Scientist: The target is a RidA family protein from Alphaproteobacteria.

Target sequence: MTVHLSPYARNNEVVFTSGQGGFNEQGLIQGDIAEQTVRTLRCIEKLLAESDLTLADVGKTTVWLARAEDFAAFNSAYADVFGNHKPARTTVVSGLVVAGGLVEIEAIAWKHAVADAGTSKHG

Starting binder: MIELDDDLTEEEKEEGLKALEELIKEGKISSTEPGSARYTSKKGNTYSVYYILVLKRFDILKVR

Folding the sequences together gives this model.
Amino acid sequence: MTVHLSPYARNNEVVFTSGQGGFNEQGLIQGDIAEQTVRTLRCIEKLLAESDLTLADVGKTTVWLARAEDFAAFNSAYADVFGNHKPARTTVVSGLVVAGGLVEIEAIAWKHAVADAGTSKHG
Amino acid sequence: MIELDDDLTEEEKEEGLKALEELIKEGKISSTEPGSARYTSKKGNTYSVYYILVLKRFDILKVR
Repeated sequence: MTVHLSPYARNNEVVFTSGQGGFNEQGLIQGDIAEQTVRTLRCIEKLLAESDLTLADVGKTTVWLARAEDFAAFNSAYADVFGNHKPARTTVVSGLVVAGGLVEIEAIAWKHAVADAGTSKHG
Repeated sequence: MIELDDDLTEEEKEEGLKALEELIKEGKISSTEPGSARYTSKKGNTYSVYYILVLKRFDILKVR
């Protein structure tokens, strides 16, 4: 079954992603909440990269968790990925459509002034 | 422990592991705390490298 959505939409400088899950390349969701959180955010990062954005450009996330008891483990994995960057966030518990899915995340991101992005090259 | 992105070619896997090595040498990522950094290879491929503390694992993905 195909779905009527784009992985993201862009209005000038603002990118809105569709909700992402922890899918692997085979289209399966595997692993516990920490693994699924990390994979979900990596999917978002790849989508943002198509517009030359990074996770540091994310201003807002919305998070749907399948189970309330996963909040702490989700939050730890999410923090490991975002580091010192703390987007605005809504986190709620909800049924999820995809079997085995424990988390779904969507992001809103936009380009902002890069003060010191830090690129490294080796000669 | 190291997790490479699922769809990398063998050459890209080598570049991703190089990215991890170089970022560690430069002190931009370590296995002692969560963190992330990007590395662009000489061929122009860009990799994001994360240390995920809760998984005790480096994750490497090609972003460009």

Colleague: All structures and binding outcomes here are computer predictions, not measurements.

Scientist: Would L61->R, in the binder's fourth strand, change how it binds?

Colleague: Yes, predicted binding is far weaker. Leucine rests against the target's helical R42 and K46, whereas the arginine variant has no reliable placement. A positive charge beside those two probably repels them.

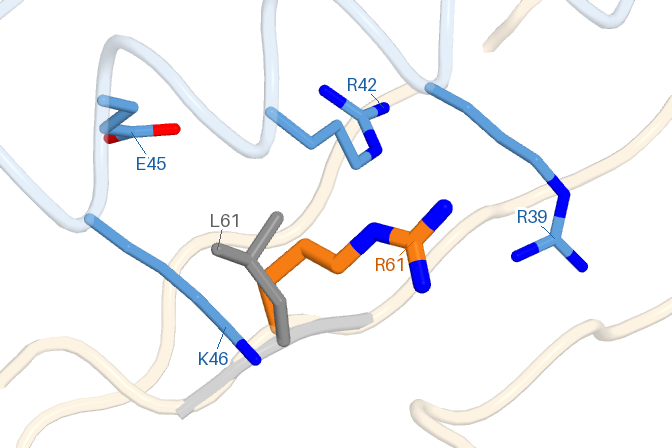
L61->R overlaid on the earlier pose near target R39, R42, E45 and K46, with the old side chain gray, the new orange and target residues blue. In every panel, a dashed line is a polar contact in that particular model; the text goes by what most predictions agree on, which may be fewer bonds.

Scientist: Quick check on I52->F, in strand three: gain, loss or wash?

Colleague: A large predicted loss. Isoleucine fits against target V38 and D80, but phenylalanine leaves the binding arrangement uncertain. The ring may be too bulky for that space.

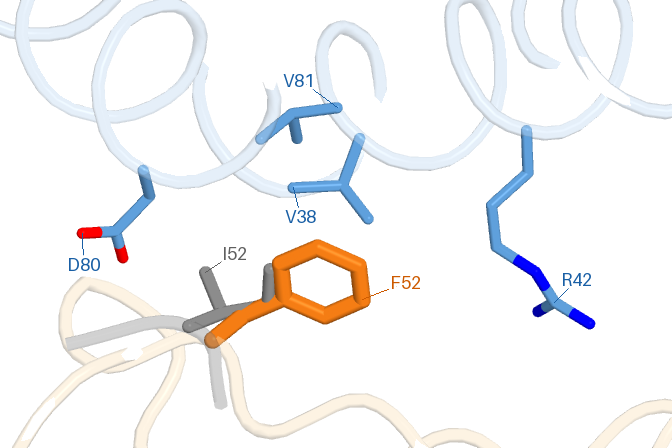
I52->F with target V38, R42, D80 and V81.

Scientist: Might V63->I, in strand four, bind more poorly?

Colleague: No, it should bind better, and it becomes the baseline. Both side chains lie against target E45. Isoleucine's extra carbon may cover that surface more fully, though no new contact appears.

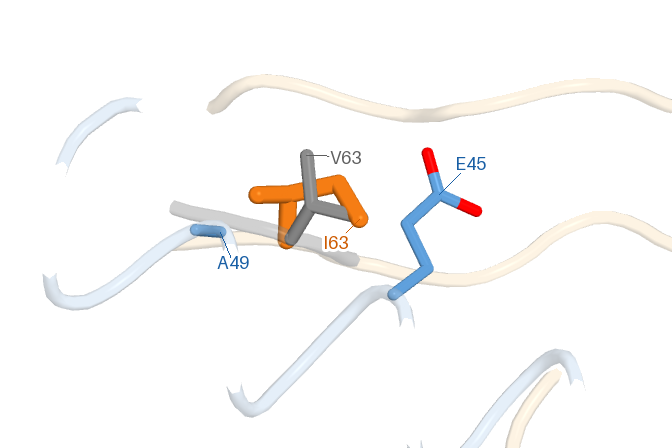
V63->I with target E45 and A49.

Scientist: Does E3->Q/V54->S loosen the binder's hold?

Colleague: Yes, the modelled hold is reduced. In strand one, E3's salt bridge to target R39 gives way to a hydrogen bond with R42. In the loop, serine adds hydrogen bonds to target A77 and D80 but loses valine's packing against S76. Either the lost charge or the lost nonpolar surface could be responsible.

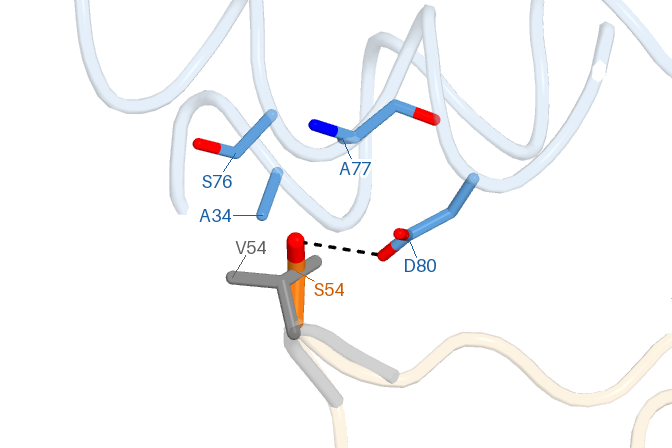
V54->S with target A34, S76, A77 and D80.

Scientist: Would E3->H/L53->Q bind any differently from the baseline?

Colleague: Yes, more weakly, by prediction. Histidine only grazes target R39 and R42, while loop residue 53 keeps its backbone hydrogen bond to target D80. Losing the R39 salt bridge is again a suspect, but neither trial isolates it.

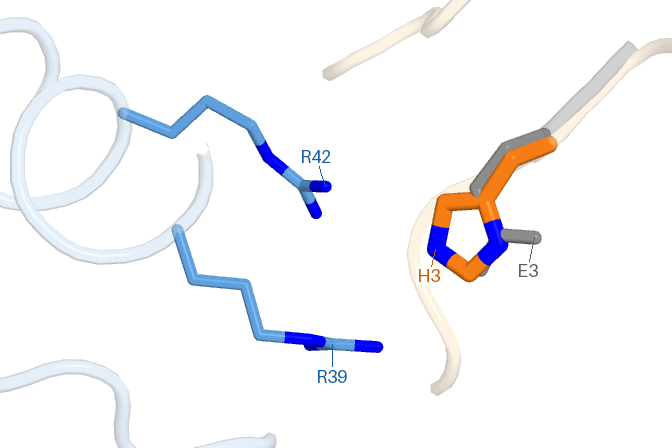
E3->H with target R39 and R42.

Scientist: And Y51->E, in strand three: gain, loss or wash?

Colleague: A large computed loss, with no dependable pose. Tyrosine hardly reaches target D80, so its contacts explain little. Perhaps the ring supports the binder's own fold.

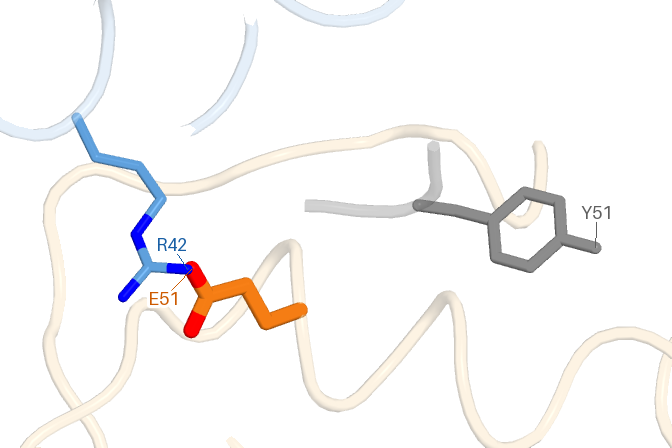
Y51->E overlaid on the earlier pose near target R42.

Scientist: Might D5->P/D7->S, in the binder's early loop, be expected to bind worse?

Colleague: No, better binding is expected, and this is the new baseline. D7 sits near the target's loop residue E25, acid against acid, whereas serine forms side-chain and backbone hydrogen bonds with it. Proline gives up D5's salt bridges to target R42 and K46 and just brushes E25. Relieved repulsion and a stiffer loop are both plausible, but the mutations share the credit.

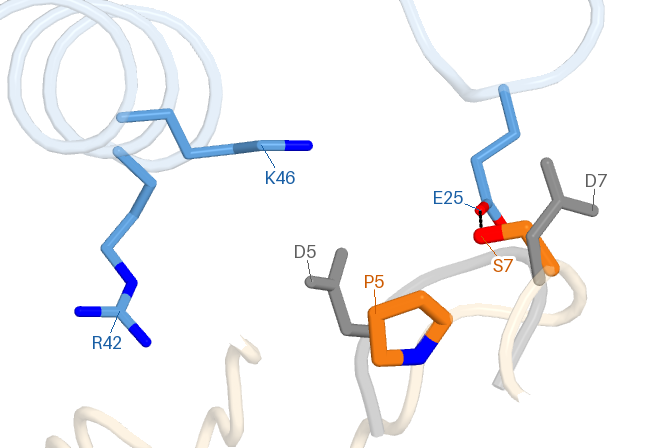
D5->P/D7->S with target E25, R42 and K46.

Scientist: Does S36->T/Y51->F/V54->S weaken the hold?

Colleague: Yes, greatly, in the prediction. Position 36, in strand two, makes no lasting target contact either way, and F51 merely skims target D80. S54 again trades packing against target S76 for hydrogen bonds. The contacts can't apportion the loss.

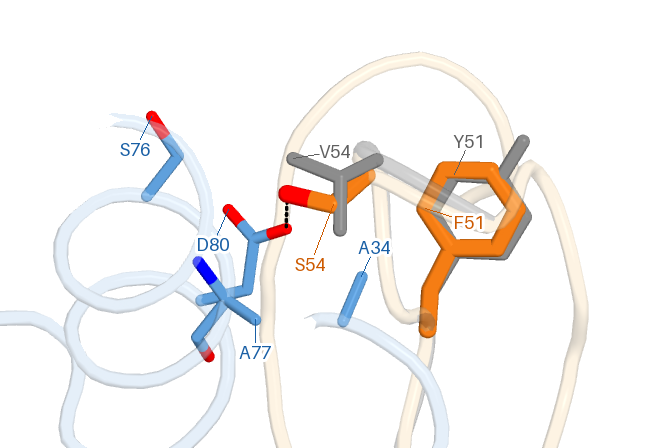
V54->S and Y51->F with target A34, S76, A77 and D80.

Scientist: Would Y50->V/L61->I make any difference?

Colleague: Yes, predicted binding weakens. In strand three, Y50 spans target R42, E45 and V81, but valine reaches only R42. I61 keeps leucine's partners, while binder L55 loses contact with target V38. Reduced packing may be the cost here.

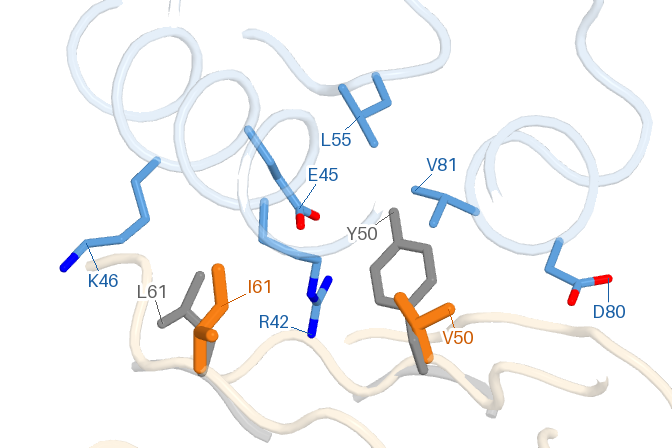
Y50->V/L61->I with target R42, E45, K46, L55, D80 and V81.

Scientist: Gain, loss or wash for I24->K/Y47->F/L61->I?

Colleague: A predicted loss. Positions 24, in the first helix, and 47, in strand three, stay off the target, and I61 still meets target R42 and K46. Binder S48 and Y50 each lose a contact with R42, but no single mutation clearly accounts for that.

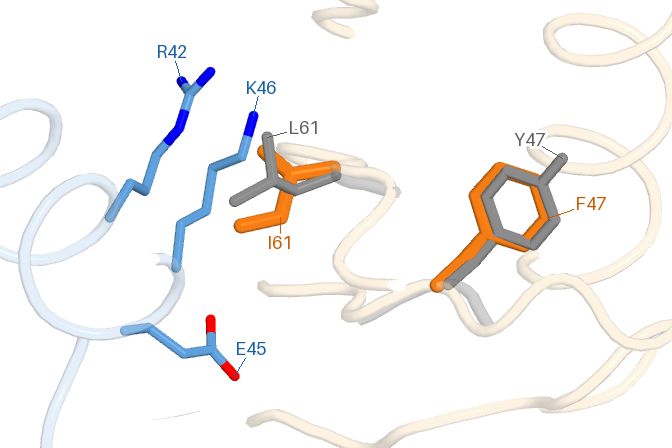
L61->I and Y47->F with target R42, E45 and K46.

Scientist: Might P5->E/Y50->M/V54->G bind more poorly?

Colleague: Yes, poorer binding is expected. E5 gains a salt bridge to target K46 but puts an acid beside target E25. Methionine retains tyrosine's packing with target R42 and V81, though not E45. Glycine keeps the backbone bond to target D80 but has no side chain for S76 and A77. Each could contribute.

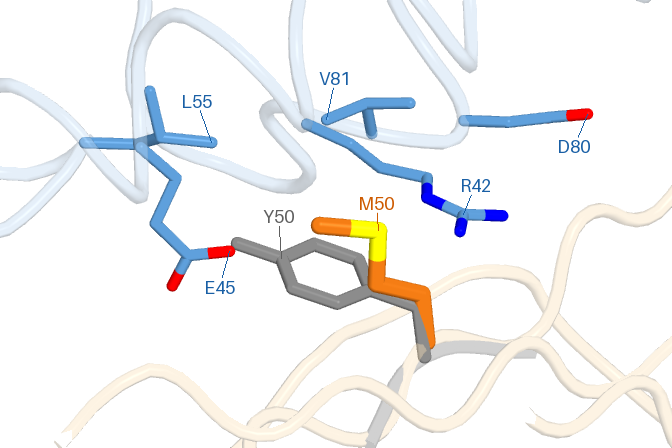
Y50->M with target R42, E45, L55, D80 and V81.

Scientist: Does P5->T/R38->K reduce the binder's grip?

Colleague: Yes, the modelled grip falls sharply. In strand two, lysine preserves arginine's salt bridge to target E45 but loses its packing against T54. Threonine leans on target E25, and the hydrogen bonds from binder D6 and S7 to E25 disappear. Proline may hold that loop in shape, though either mutation could drive the loss.

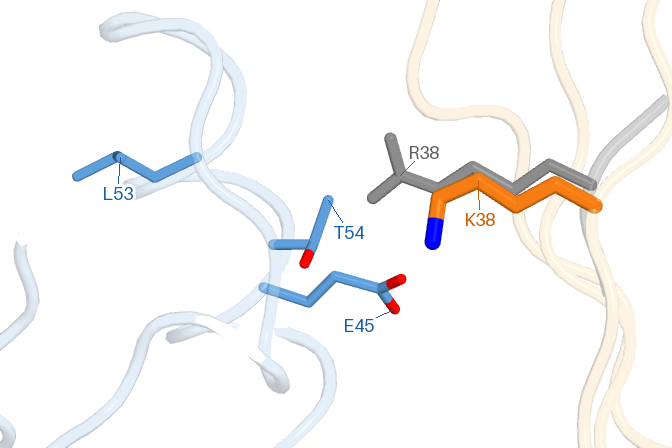
R38->K with target E45, L53 and T54.

Scientist: Would D6->E/V54->I/L61->I bind differently?

Colleague: Yes, far more weakly in the model. In the early loop, E6 keeps both aspartate's backbone bond to target E25 and its unfavorable charge pairing. I54 adds packing against target A34 and A73, while I61 loses target K46. The larger side chain at 54 might shift the binder, but that isn't isolated.

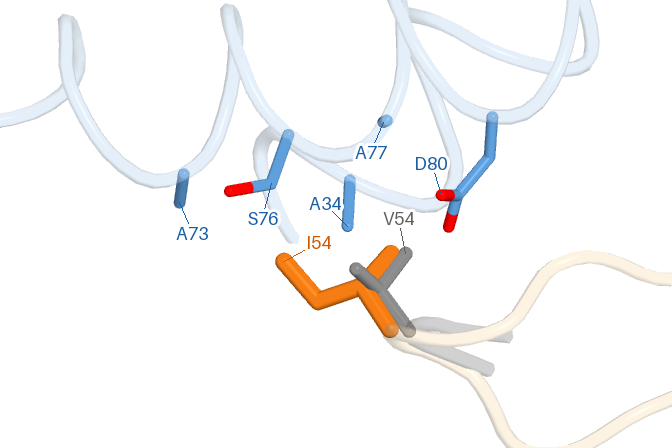
V54->I with target A34, A73, S76, A77 and D80.

Scientist: What about S36->T alone: gain, loss or wash?

Colleague: A large predicted loss. Neither residue steadily touches the target, and only binder L55's packing against target E35 goes, so contacts hardly explain it. The added methyl may disturb the binder's structure. This mutation could also account for the earlier S36->T/Y51->F/V54->S result.

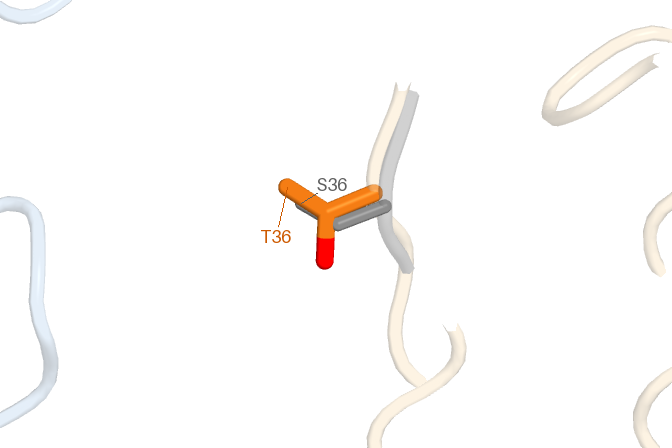
S36->T, with no target residue close enough to be drawn.

Scientist: Might I52->A/D59->F/L61->F bind less well?

Colleague: Yes, it is expected to bind far worse and has no trustworthy placement. In the baseline, I52 contacts target V38, D59 in strand four bonds through its backbone to target R42, and L61 lies against R42 and K46. Alanine may leave a gap, and the two rings may crowd the helix.

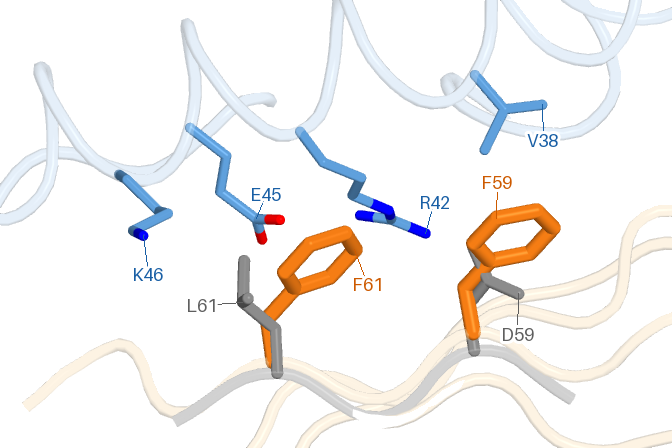
L61->F and D59->F with target V38, R42, E45 and K46.

Scientist: Does Y50->V/L53->K/L61->I weaken the hold?

Colleague: No, the predicted hold becomes firmer, and all three are kept. V50 again reaches only target R42, I61 retains R42 and K46, and binder I63 now packs against target E45 and A49. Since Y50->V/L61->I loses against the same baseline, L53->K makes the difference in this combination. Lysine shows only leucine's backbone bond to target D80, so longer-range attraction to that acid is just an inference.

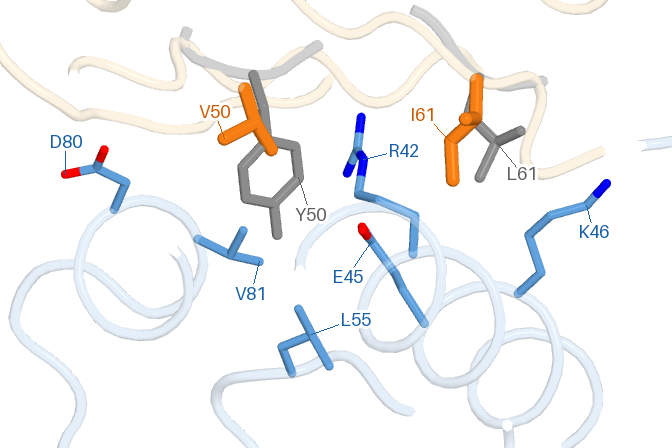
Y50->V/L61->I with target R42, E45, K46, L55, D80 and V81.

Scientist: Which design is best overall?

Colleague: That last one, carrying D5->P/D7->S/Y50->V/L53->K/L61->I/V63->I. It has a confidently modelled interface and is predicted to bind far better than the starting binder.

Final binder: MIELPDSLTEEEKEEGLKALEELIKEGKISSTEPGSARYTSKKGNTYSVVYIKVLKRFDIIKIR

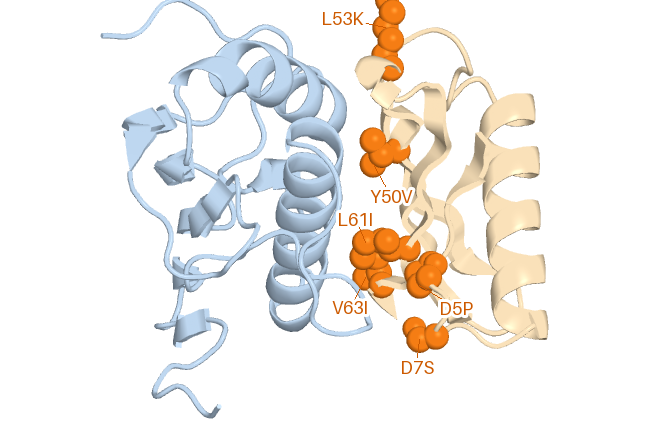
The final complex, with the target pale blue, the binder pale orange and side chains that differ from the start as orange spheres.

Scientist: So what does this target want from a binder?

Colleague: The predictions favor medium-sized nonpolar side chains along its helices: isoleucine at binder position 52 against target V38 and D80, valine at 54 against S76 and A77, leucine or isoleucine at 61 against R42 and K46, and isoleucine at 63 against E45 and A49. The backbone at 53 and 54 bonds to target D80, with lysine favored at 53, at least alongside V50 and I61.

Around that packing, the best design pairs opposite charges: binder E3 with target R39, R38 with E45, R57 with E35, D59 with R42 and R64 with D52. Near target E25, the predictions prefer proline at 5 and serine at 7, taken together, over two acids.

They disfavor arginine at 61, phenylalanine at 52, glutamate at 51 and threonine at 36, the last two despite little or no direct contact. Every variant replacing E3 or V54 also fares worse, although always with other mutations present.